Q: What surface does this antibody Fv cover on its target, an NFACT RNA-binding domain-containing protein from a viral metagenome? The target sequence may be just one domain.

Target: MITKNIFVPAVSREIEFYIGENAQDNFDMIDMCKPIDIWFHLHNTSSCHVIANMPGDQNYNRRQISKIIIQGAQCCKEHSKLRSSKDVEIIYTRLTNITKTHVIGQVNARESKIMTI

Starting Fv: VH: QVQLQESGPGLVKPSETLSLTCTVSGGSLSNILVTWIRQPPGKGLEWIGYISDEGYTEYNPSLKSRVTISVDTSKSQFSLKLSSVTAADTAVYYCATNDLSKNTDAGGSAVWGHGTTVTVSS VL: DIQMTQSPSSVSASVGDRVTITCRASQGIRDDLAWYQQKPGKAPKLLIYAADNLYSGVPSRFSGSGSGTDFTLTISSLQPEDFATYYCQQDFLYPETFGQGTKVEIK

Backbone model:
Amino acid sequence: MITKNIFVPAVSREIEFYIGENAQDNFDMIDMCKPIDIWFHLHNTSSCHVIANMPGDQNYNRRQISKIIIQGAQCCKEHSKLRSSKDVEIIYTRLTNITKTHVIGQVNARESKIMTI
Amino acid sequence: QVQLQESGPGLVKPSETLSLTCTVSGGSLSNILVTWIRQPPGKGLEWIGYISDEGYTEYNPSLKSRVTISVDTSKSQFSLKLSSVTAADTAVYYCATNDLSKNTDAGGSAVWGHGTTVTVSS
Amino acid sequence: DIQMTQSPSSVSASVGDRVTITCRASQGIRDDLAWYQQKPGKAPKLLIYAADNLYSGVPSRFSGSGSGTDFTLTISSLQPEDFATYYCQQDFLYPETFGQGTKVEIK
């Protein structure tokens, strides 16, 4: 499991991102993170999971949250086999919408959204 | 209320380092984000990069190997250095910041300096 | 990098005319778009942020619209002080990029 701290100007602070290096990491990350944290994955292809550790100490507006999401999506792309591709689709959602399956590293994602980067 | 003023040499020789300063006045530097933008004569605007009051930076990849942005909070000054300049670096250079009177981020660059012209010539 | 393409490159208009300027992004940028006005020898001025939000102190004849890839700046009734060059800018991904500009000229 890799941890990255990335400065996000819109919130004037570093945001912590967790990156799974294997299927077990991907499950362990879900267990250690909060329901409000945001989960990222490549759309329709295998990849690492990324989770943004969302700040719970302030109410951020939609643009501020979106700027954190963009960084998480970039982080997911950069640690994937598609890191050099254009127009990569990243699926993301809150951890409250994630359910583990019996297959290690595999999840069901409800109410997910797609960002192309 | 925040005001920005660029300063530095107007003429720089090829292969040398362009060095500019943005002085911030009329407000707190807390959570300030200073962005550098340039405009070649008769052309459009190019984003160079930004620096936060805590020293976090992001650079345009096209300039990243030659650019350094820094801050001296004790002097309320933000500096731009661009090494190995050529005639293509001739431009008006601006510093800009977001509107610090609003909540943290509204988008866009609300406050601009007057700009300083830099000419790269032998 | 995300390319921003403005149309038209220039427009010749009279006071009182409705002027529409478009900006197209090479990929989706959500609503992360700003509009600026620049007069000769002056720094740009922010008009619109987040695609459709009027910046404080900007006249209500200016409006922005759009999301995704297609954006529009509208001046509902052109005034003498509105003859300038207008730029769009995306701040969705780094590097931030500007359109090439649209010059609004006196007819």
């Amino acid at each position: 499991m890799i941890t990255k701290n990335i400065f996000v100007p819109a919130v004037s602070r570093e945001i912590e991102f967790y990156i799974g290096e294997n299927a077990q990491d991907n499950f362990d990350m879900i267990d250690m993170c909060k329901p409000i944290d945001i989960w990222f994955h490549l759309h329709n292809t295998s990849s690492c999971h990324v989770i943004a550790n969302m700040p719970g100490d302030q109410n951020y507006n939609r643009r501020q949250i979106s700027k954190i999401i963009i960084q998480g999506a970039q982080c997911c792309k950069e640690h994937s086999k598609l890191r050099s591709s254009k127009d990569v689709e990243i699926i993301y959602t809150r951890l409250t919408n994630i359910t583990k399956t019996h297959v290690i590293g595999q999840v069901n994602a409800r109410e997910s959204k797609i960002m192309t980067i | 209320q925040v005001q920005l003023q660029e300063s530095g040499p107007g003429l720089v020789k090829p292969s040398e380092t362009l060095s500019l300063t943005c002085t911030v006045s009329g407000g707190s530097l807390s959570n300030i984000l200073v962005t550098w933008i340039r405009q070649p004569p008769g052309k459009g605007l190019e984003w160079i990069g930004y620096i936060s009051d805590e020293g976090y930076t992001e650079y345009n990849p096209s300039l990243k190997s030659r650019v350094t942005i820094s801050v001296d909070t004790s002097k309320s000054q933000f500096s731009l250095k661009l090494s190995s300049v050529t005639a293509a670096d001739t431009a008006v250079y601006y510093c800009a910041t977001n509107d610090l009177s609003k909540n943290t981020d509204a988008g866009g660059s609300a406050v601009w300096g007057h700009g300083t012209t830099v000419t790269v010539s032998s | 990098d995300i390319q921003m393409t403005q149309s038209p490159s220039s427009v010749s208009a009279s006071v009182g005319d409705r002027v529409t300027i478009t900006c197209r992004a090479s990929q989706g940028i959500r609503d992360d778009l700003a509009w600026y006005q620049q007069k000769p020898g002056k720094a740009p001025k922010l008009l619109i942020y987040a695609a459709d939000n009027l910046y404080s102190g900007v006249p209500s004849r200016f409006s922005g619209s759009g999301s995704g890839t297609d954006f529009t700046l509208t001046i509902s009734s052109l005034q003498p002080e509105d003859f300038a060059t207008y730029y769009c800018q995306q701040d969705f991904l780094y590097p931030e990029t500007f359109g090439q500009g649209t010059k609004v000229e006196i007819k």

A: It covers two neighboring patches. The heavy chain lies mainly over target Phe7, Pro9, Ser12 and Glu14. The light chain meets a helix bearing Arg63, Lys67, Ile70 and Gln74, along with the final strand, which carries Met115 and Ile117. Residues are numbered sequentially along each chain rather than by an antibody scheme. All structures and binding outcomes here are computed predictions, not measurements.

Q: What happens with heavy-chain S52T, in CDR-H2?

A: It is predicted to weaken binding greatly. Heavy-chain Ser52 rests against target Phe7, whereas the threonine variant cannot be placed on the target reliably. Threonine keeps the hydroxyl but adds a methyl branch, so there may be too little room beside the ring.

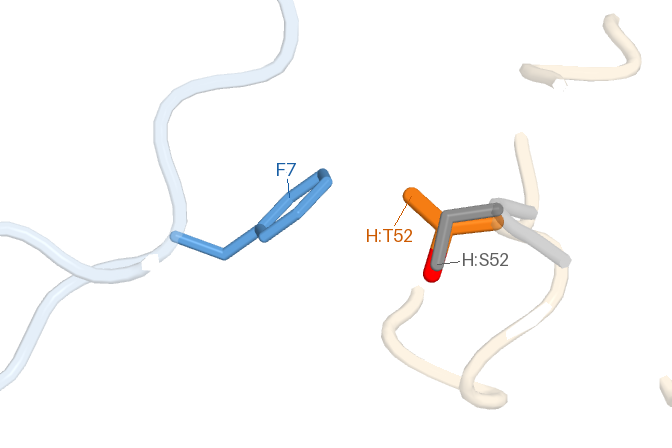
Heavy-chain S52T, overlaid on the parent pose, is shown near target Phe7, with the old side chain gray, the new one orange and target residues blue. Each close-up shows one of several predicted models, with close polar atoms joined by dashes; some don't hold up in repeat predictions, and the text doesn't count them.

Q: And heavy-chain Y50V, in the same loop?

A: The modelled interface deteriorates. Heavy-chain Tyr50 lies against target Phe7 and Pro9, both natural partners for an aromatic ring. Valine makes no consistent contact, and the antibody adopts a different pose. Although hydrophobic, valine is probably too short to bridge those residues.

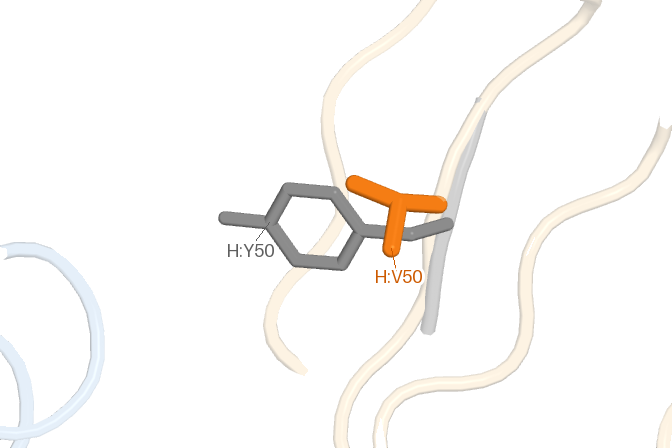
Heavy-chain Y50V is shown with the parent antibody overlaid on the variant's pose, with no target residue near enough to draw.

Q: How does heavy-chain L33F/Y56Q fare?

A: The pair is computed to be highly unfavorable. In the parent sequence, heavy-chain Leu33 in CDR-H1 touches target Pro9, while heavy-chain Tyr56 in CDR-H2 contacts Phe7 and Glu14 and hydrogen-bonds to the latter. The variant has no dependable placement. Phenylalanine might crowd the proline, or glutamine might be a poor substitute for a ring, but the two effects cannot be separated.

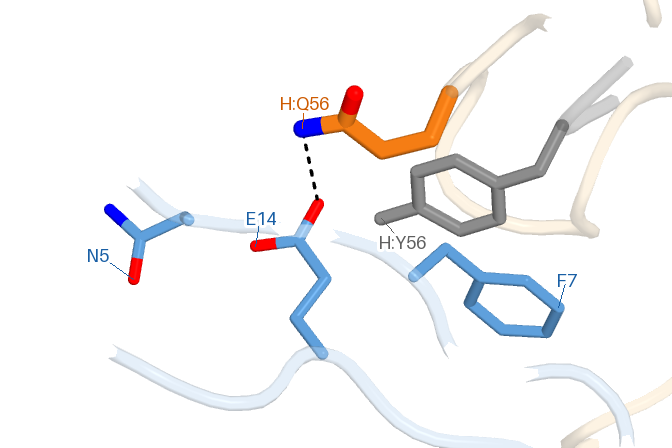
Heavy-chain Y56Q is shown with target Asn5, Phe7 and Glu14.

Q: What about heavy-chain Y50S?

A: This is predicted to destabilize the complex severely. Serine retains a hydroxyl but lacks the ring that covers target Phe7 and Pro9, and the binding arrangement becomes uncertain. Together with the valine result, this suggests that the position needs tyrosine's size and flat surface.

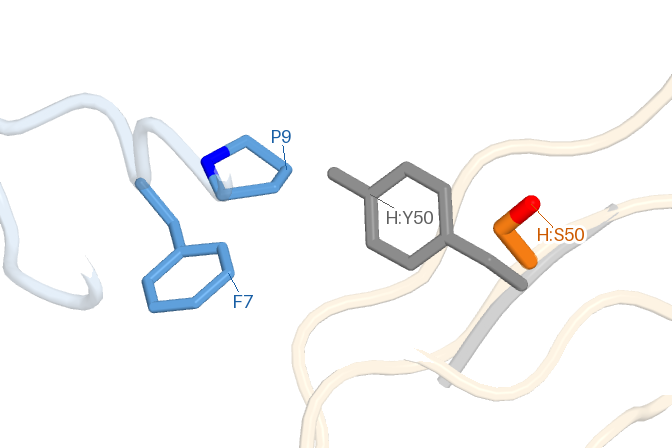
Heavy-chain Y50S, overlaid on the parent pose, is shown with target Phe7 and Pro9.

Q: What comes of heavy-chain T104I with light-chain L93Y?

A: The modelled interface deteriorates sharply. Heavy-chain Thr104, in CDR-H3, hydrogen-bonds to target Gln64 and the backbone of Ala10. Light-chain Leu93, in CDR-L3, leans on target Gln74. An isoleucine side chain cannot form those bonds, and tyrosine needs more space than leucine. Either could be responsible, and the variant's pose is too uncertain to tell.

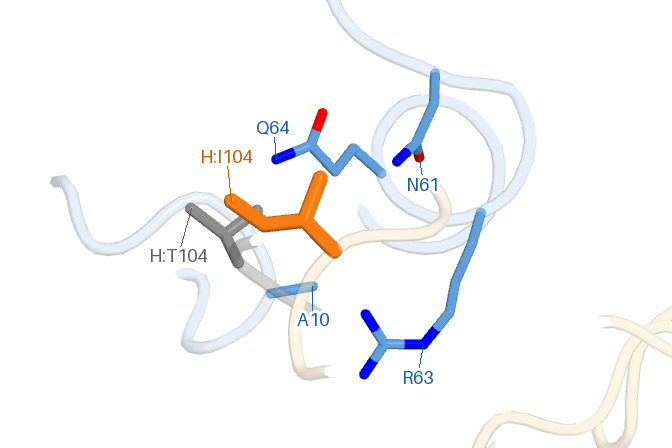
Heavy-chain T104I is shown with target Ala10, Asn61, Arg63 and Gln64.

Q: What does light-chain D32Q do in CDR-L1?

A: Binding is predicted to weaken substantially. Light-chain Asp32 forms salt bridges with target Arg63 and Lys67, and with glutamine no trustworthy pose emerges. The neutral amide seems to give up the charge pairing without offering enough in return.

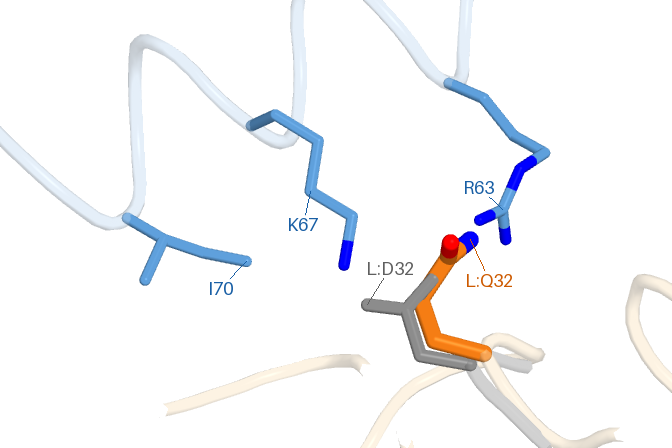
Light-chain D32Q, overlaid on the parent pose, is shown with target Arg63, Lys67 and Ile70.

Q: What is the result of heavy-chain Y56H?

A: It is computed to be favorable, and the variant becomes the parent sequence. Heavy-chain His56 still contacts target Phe7 and Glu14, but tyrosine's hydrogen bond to Glu14 disappears, as does the bond from heavy-chain Thr104 to target Gln64. A smaller polar ring may sit comfortably between an aromatic and an acidic neighbor, though the contacts themselves do not explain the gain.

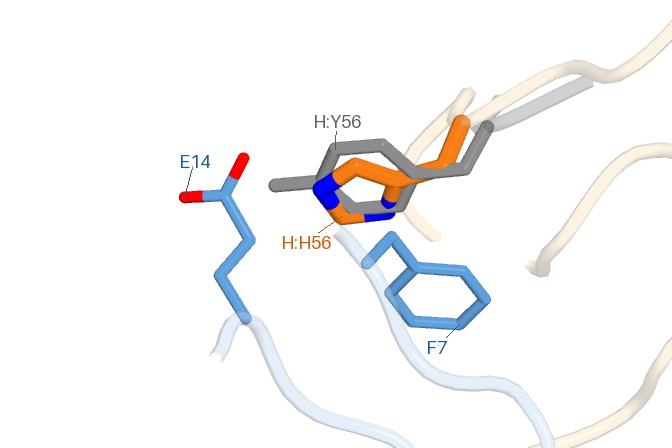
Heavy-chain Y56H is shown with target Phe7 and Glu14.

Q: And light-chain D32F?

A: The modelled interface improves, so this change joins Y56H in the parent sequence. In place of aspartate's salt bridges, light-chain Phe32 lies along target Arg63, Ser66, Lys67 and Ile70. Arginine and lysine have long hydrocarbon stems, which can form a nonpolar bed with the isoleucine. That packing plausibly repays the lost charge in a way glutamine cannot.

Nearby, light-chain Arg30 exchanges a hydrogen bond to target Ser66 for bonds to target Tyr92 and the backbone of Ile114. Light-chain Asp91 loses its salt bridge with target Lys67.

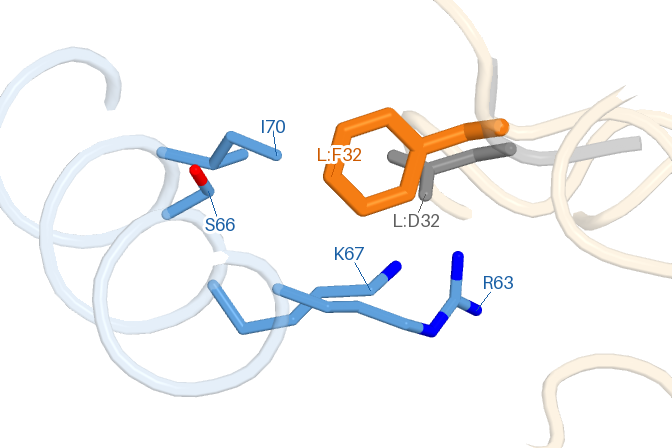
Light-chain D32F is shown with target Arg63, Ser66, Lys67 and Ile70.

Q: How does light-chain F92W, in CDR-L3, turn out?

A: It is predicted to destabilize the complex. Light-chain Phe92 nestles among target Ile70, Met115 and Ile117. Tryptophan keeps Ile70 and Met115 and adds a backbone hydrogen bond to Lys67, but loses Ile117. Its light-chain neighbors also let go: Arg30 of the target's Ile114 backbone, Phe32 of Ile70, and Leu93 of Gln74. The larger ring appears to disturb a close fit, and phenylalanine stays.

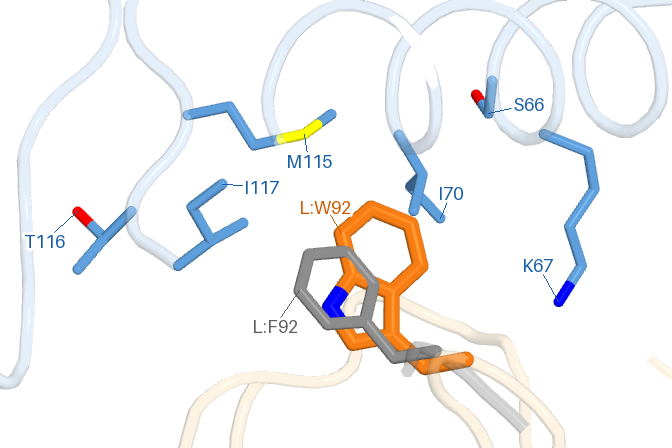
Light-chain F92W is shown with target Ser66, Lys67, Ile70, Met115, Thr116 and Ile117.

Q: What about heavy-chain N31T/L100K, in CDR-H1 and CDR-H3?

A: Together they are predicted to strengthen binding, and both enter the parent sequence. Heavy-chain Thr31 contacts target Ser12, as the asparagine did. Heavy-chain Lys100 only grazes Ser12, while the leucine had no lasting contact. Elsewhere, heavy-chain Asp105 gains a hydrogen bond to target Asn61, and light-chain Ala50 settles against target Arg63. The benefit may therefore be indirect, and neither change can be credited alone.

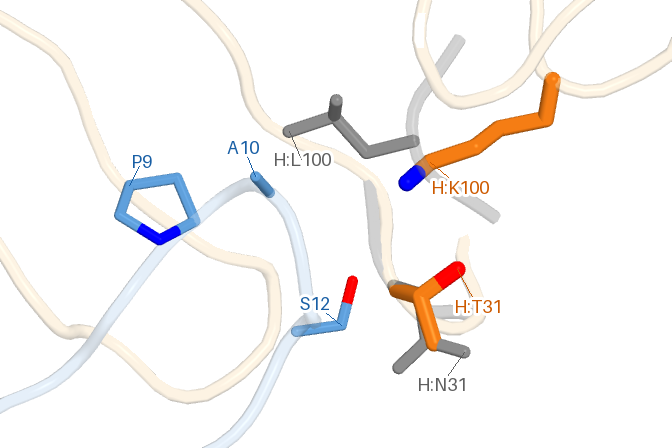
Heavy-chain N31T/L100K is shown with target Pro9, Ala10 and Ser12.

Q: Does light-chain D91L, in CDR-L3, make a difference?

A: Predicted binding is essentially unchanged, and the parent sequence keeps aspartate. Both residues hydrogen-bond to target Lys67 through their own backbone, which may explain why such different side chains are tolerated. Heavy-chain Asp105 also gains a salt bridge with target Arg63, with no evident net benefit.

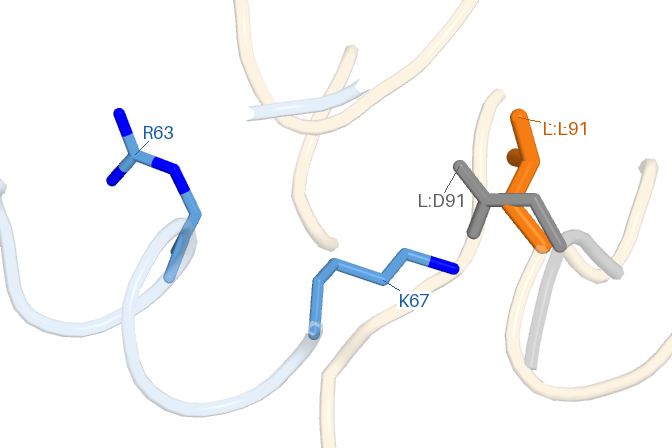
Light-chain D91L is shown with target Arg63 and Lys67.

Q: What happens with light-chain F32Q/L93H?

A: This combination is computed to be strongly unfavorable. Light-chain Gln32 hydrogen-bonds to target Lys67 and touches Ile70, but gives up the ring's contacts with Arg63 and Ser66. Light-chain His93 hydrogen-bonds to target Gln74 but lacks leucine's contact with Ile117. Light-chain Asp91 regains its salt bridge with Lys67, while heavy-chain Asp105 loses its bond to Asn61.

The new polar bonds apparently do not make up for the lost packing. Glutamine's poor showing in D32Q makes it a suspect, but histidine may contribute too.

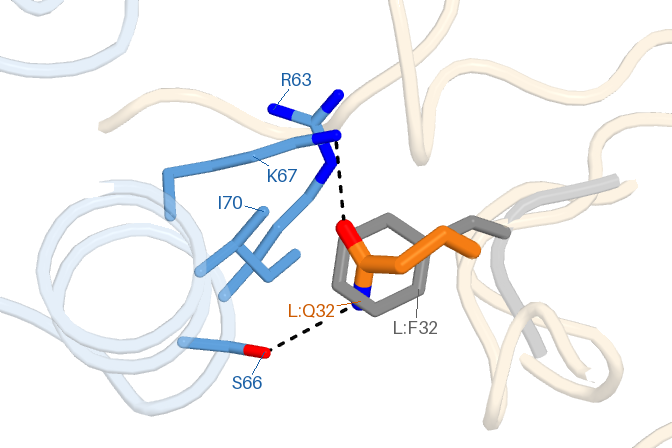
Light-chain F32Q is shown with target Arg63, Ser66, Lys67 and Ile70.

Q: And light-chain D31I, in CDR-L1?

A: The change is predicted to weaken binding. In the current parent sequence, light-chain Asp31 forms salt bridges with target Arg62 and Arg63. Isoleucine finds no stable partner, and light-chain Ala50 loses contact with Arg63. This position seems to face the arginines' charged tips, where a hydrophobic group has little to offer.

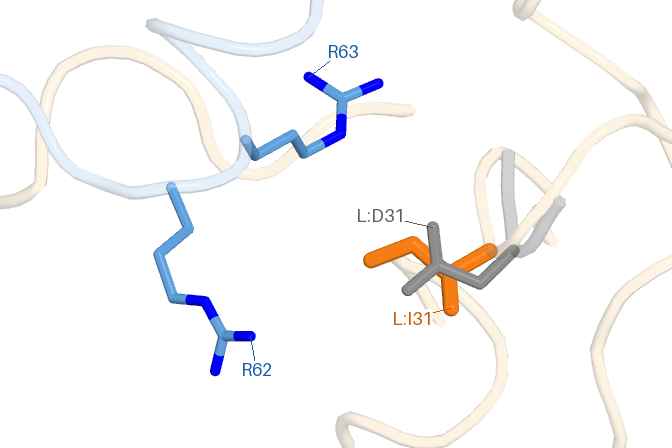
Light-chain D31I is shown with target Arg62 and Arg63.

Q: What about light-chain D31E?

A: The modelled interface is about as good as before, and aspartate is retained. Glutamate loses the salt bridges and merely brushes target Arg62. Light-chain Arg30 also loses its bond to target Tyr92, and light-chain Ala50 its contact with Arg63. Since isoleucine is unfavorable and glutamate is tolerated, negative charge near the arginines may matter more than the exact bridges.

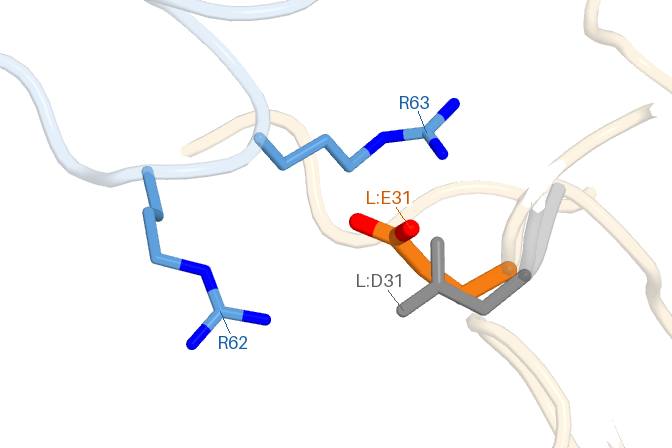
Light-chain D31E is shown with target Arg62 and Arg63.

Q: Which design comes out best overall?

A: It combines heavy-chain N31T/Y56H/L100K with light-chain D32F. It is predicted to bind far more strongly than the starting Fv, and its interface is modelled with confidence.

Final Fv: VH: QVQLQESGPGLVKPSETLSLTCTVSGGSLSTILVTWIRQPPGKGLEWIGYISDEGHTEYNPSLKSRVTISVDTSKSQFSLKLSSVTAADTAVYYCATNDKSKNTDAGGSAVWGHGTTVTVSS VL: DIQMTQSPSSVSASVGDRVTITCRASQGIRDFLAWYQQKPGKAPKLLIYAADNLYSGVPSRFSGSGSGTDFTLTISSLQPEDFATYYCQQDFLYPETFGQGTKVEIK

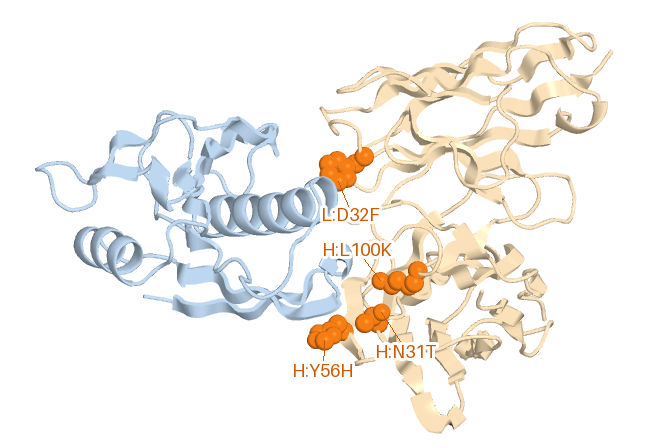
The whole final complex is shown with the target pale blue, the antibody pale orange and the side chains that differ from the start as orange spheres.

Q: So what does this target want from a binder?

A: Around target Phe7, Pro9 and Glu14, the predictions favor heavy-chain Tyr50, a small Ser52 and His56, with Leu33 retained beside the proline. Heavy-chain Thr31 and Lys100 are favored as a pair near Ser12, and heavy-chain Asp105 supplies a polar contact to Asn61.

Along the target helix, they favor an acid at light-chain 31, close to Arg62 and Arg63, and phenylalanine at light-chain 32, against Arg63, Lys67 and Ile70. Light-chain Phe92 and Leu93 extend the hydrophobic contact toward Met115 and Ile117, while light-chain 91 accepts either aspartate or leucine.

The predictions argue against shrinking heavy-chain 50, branching heavy-chain 52, enlarging light-chain 92, or placing glutamine at light-chain 32 or isoleucine at light-chain 31. The basic helix appears to suit both charge and nonpolar surface, depending on which part of its side chains a binder residue faces.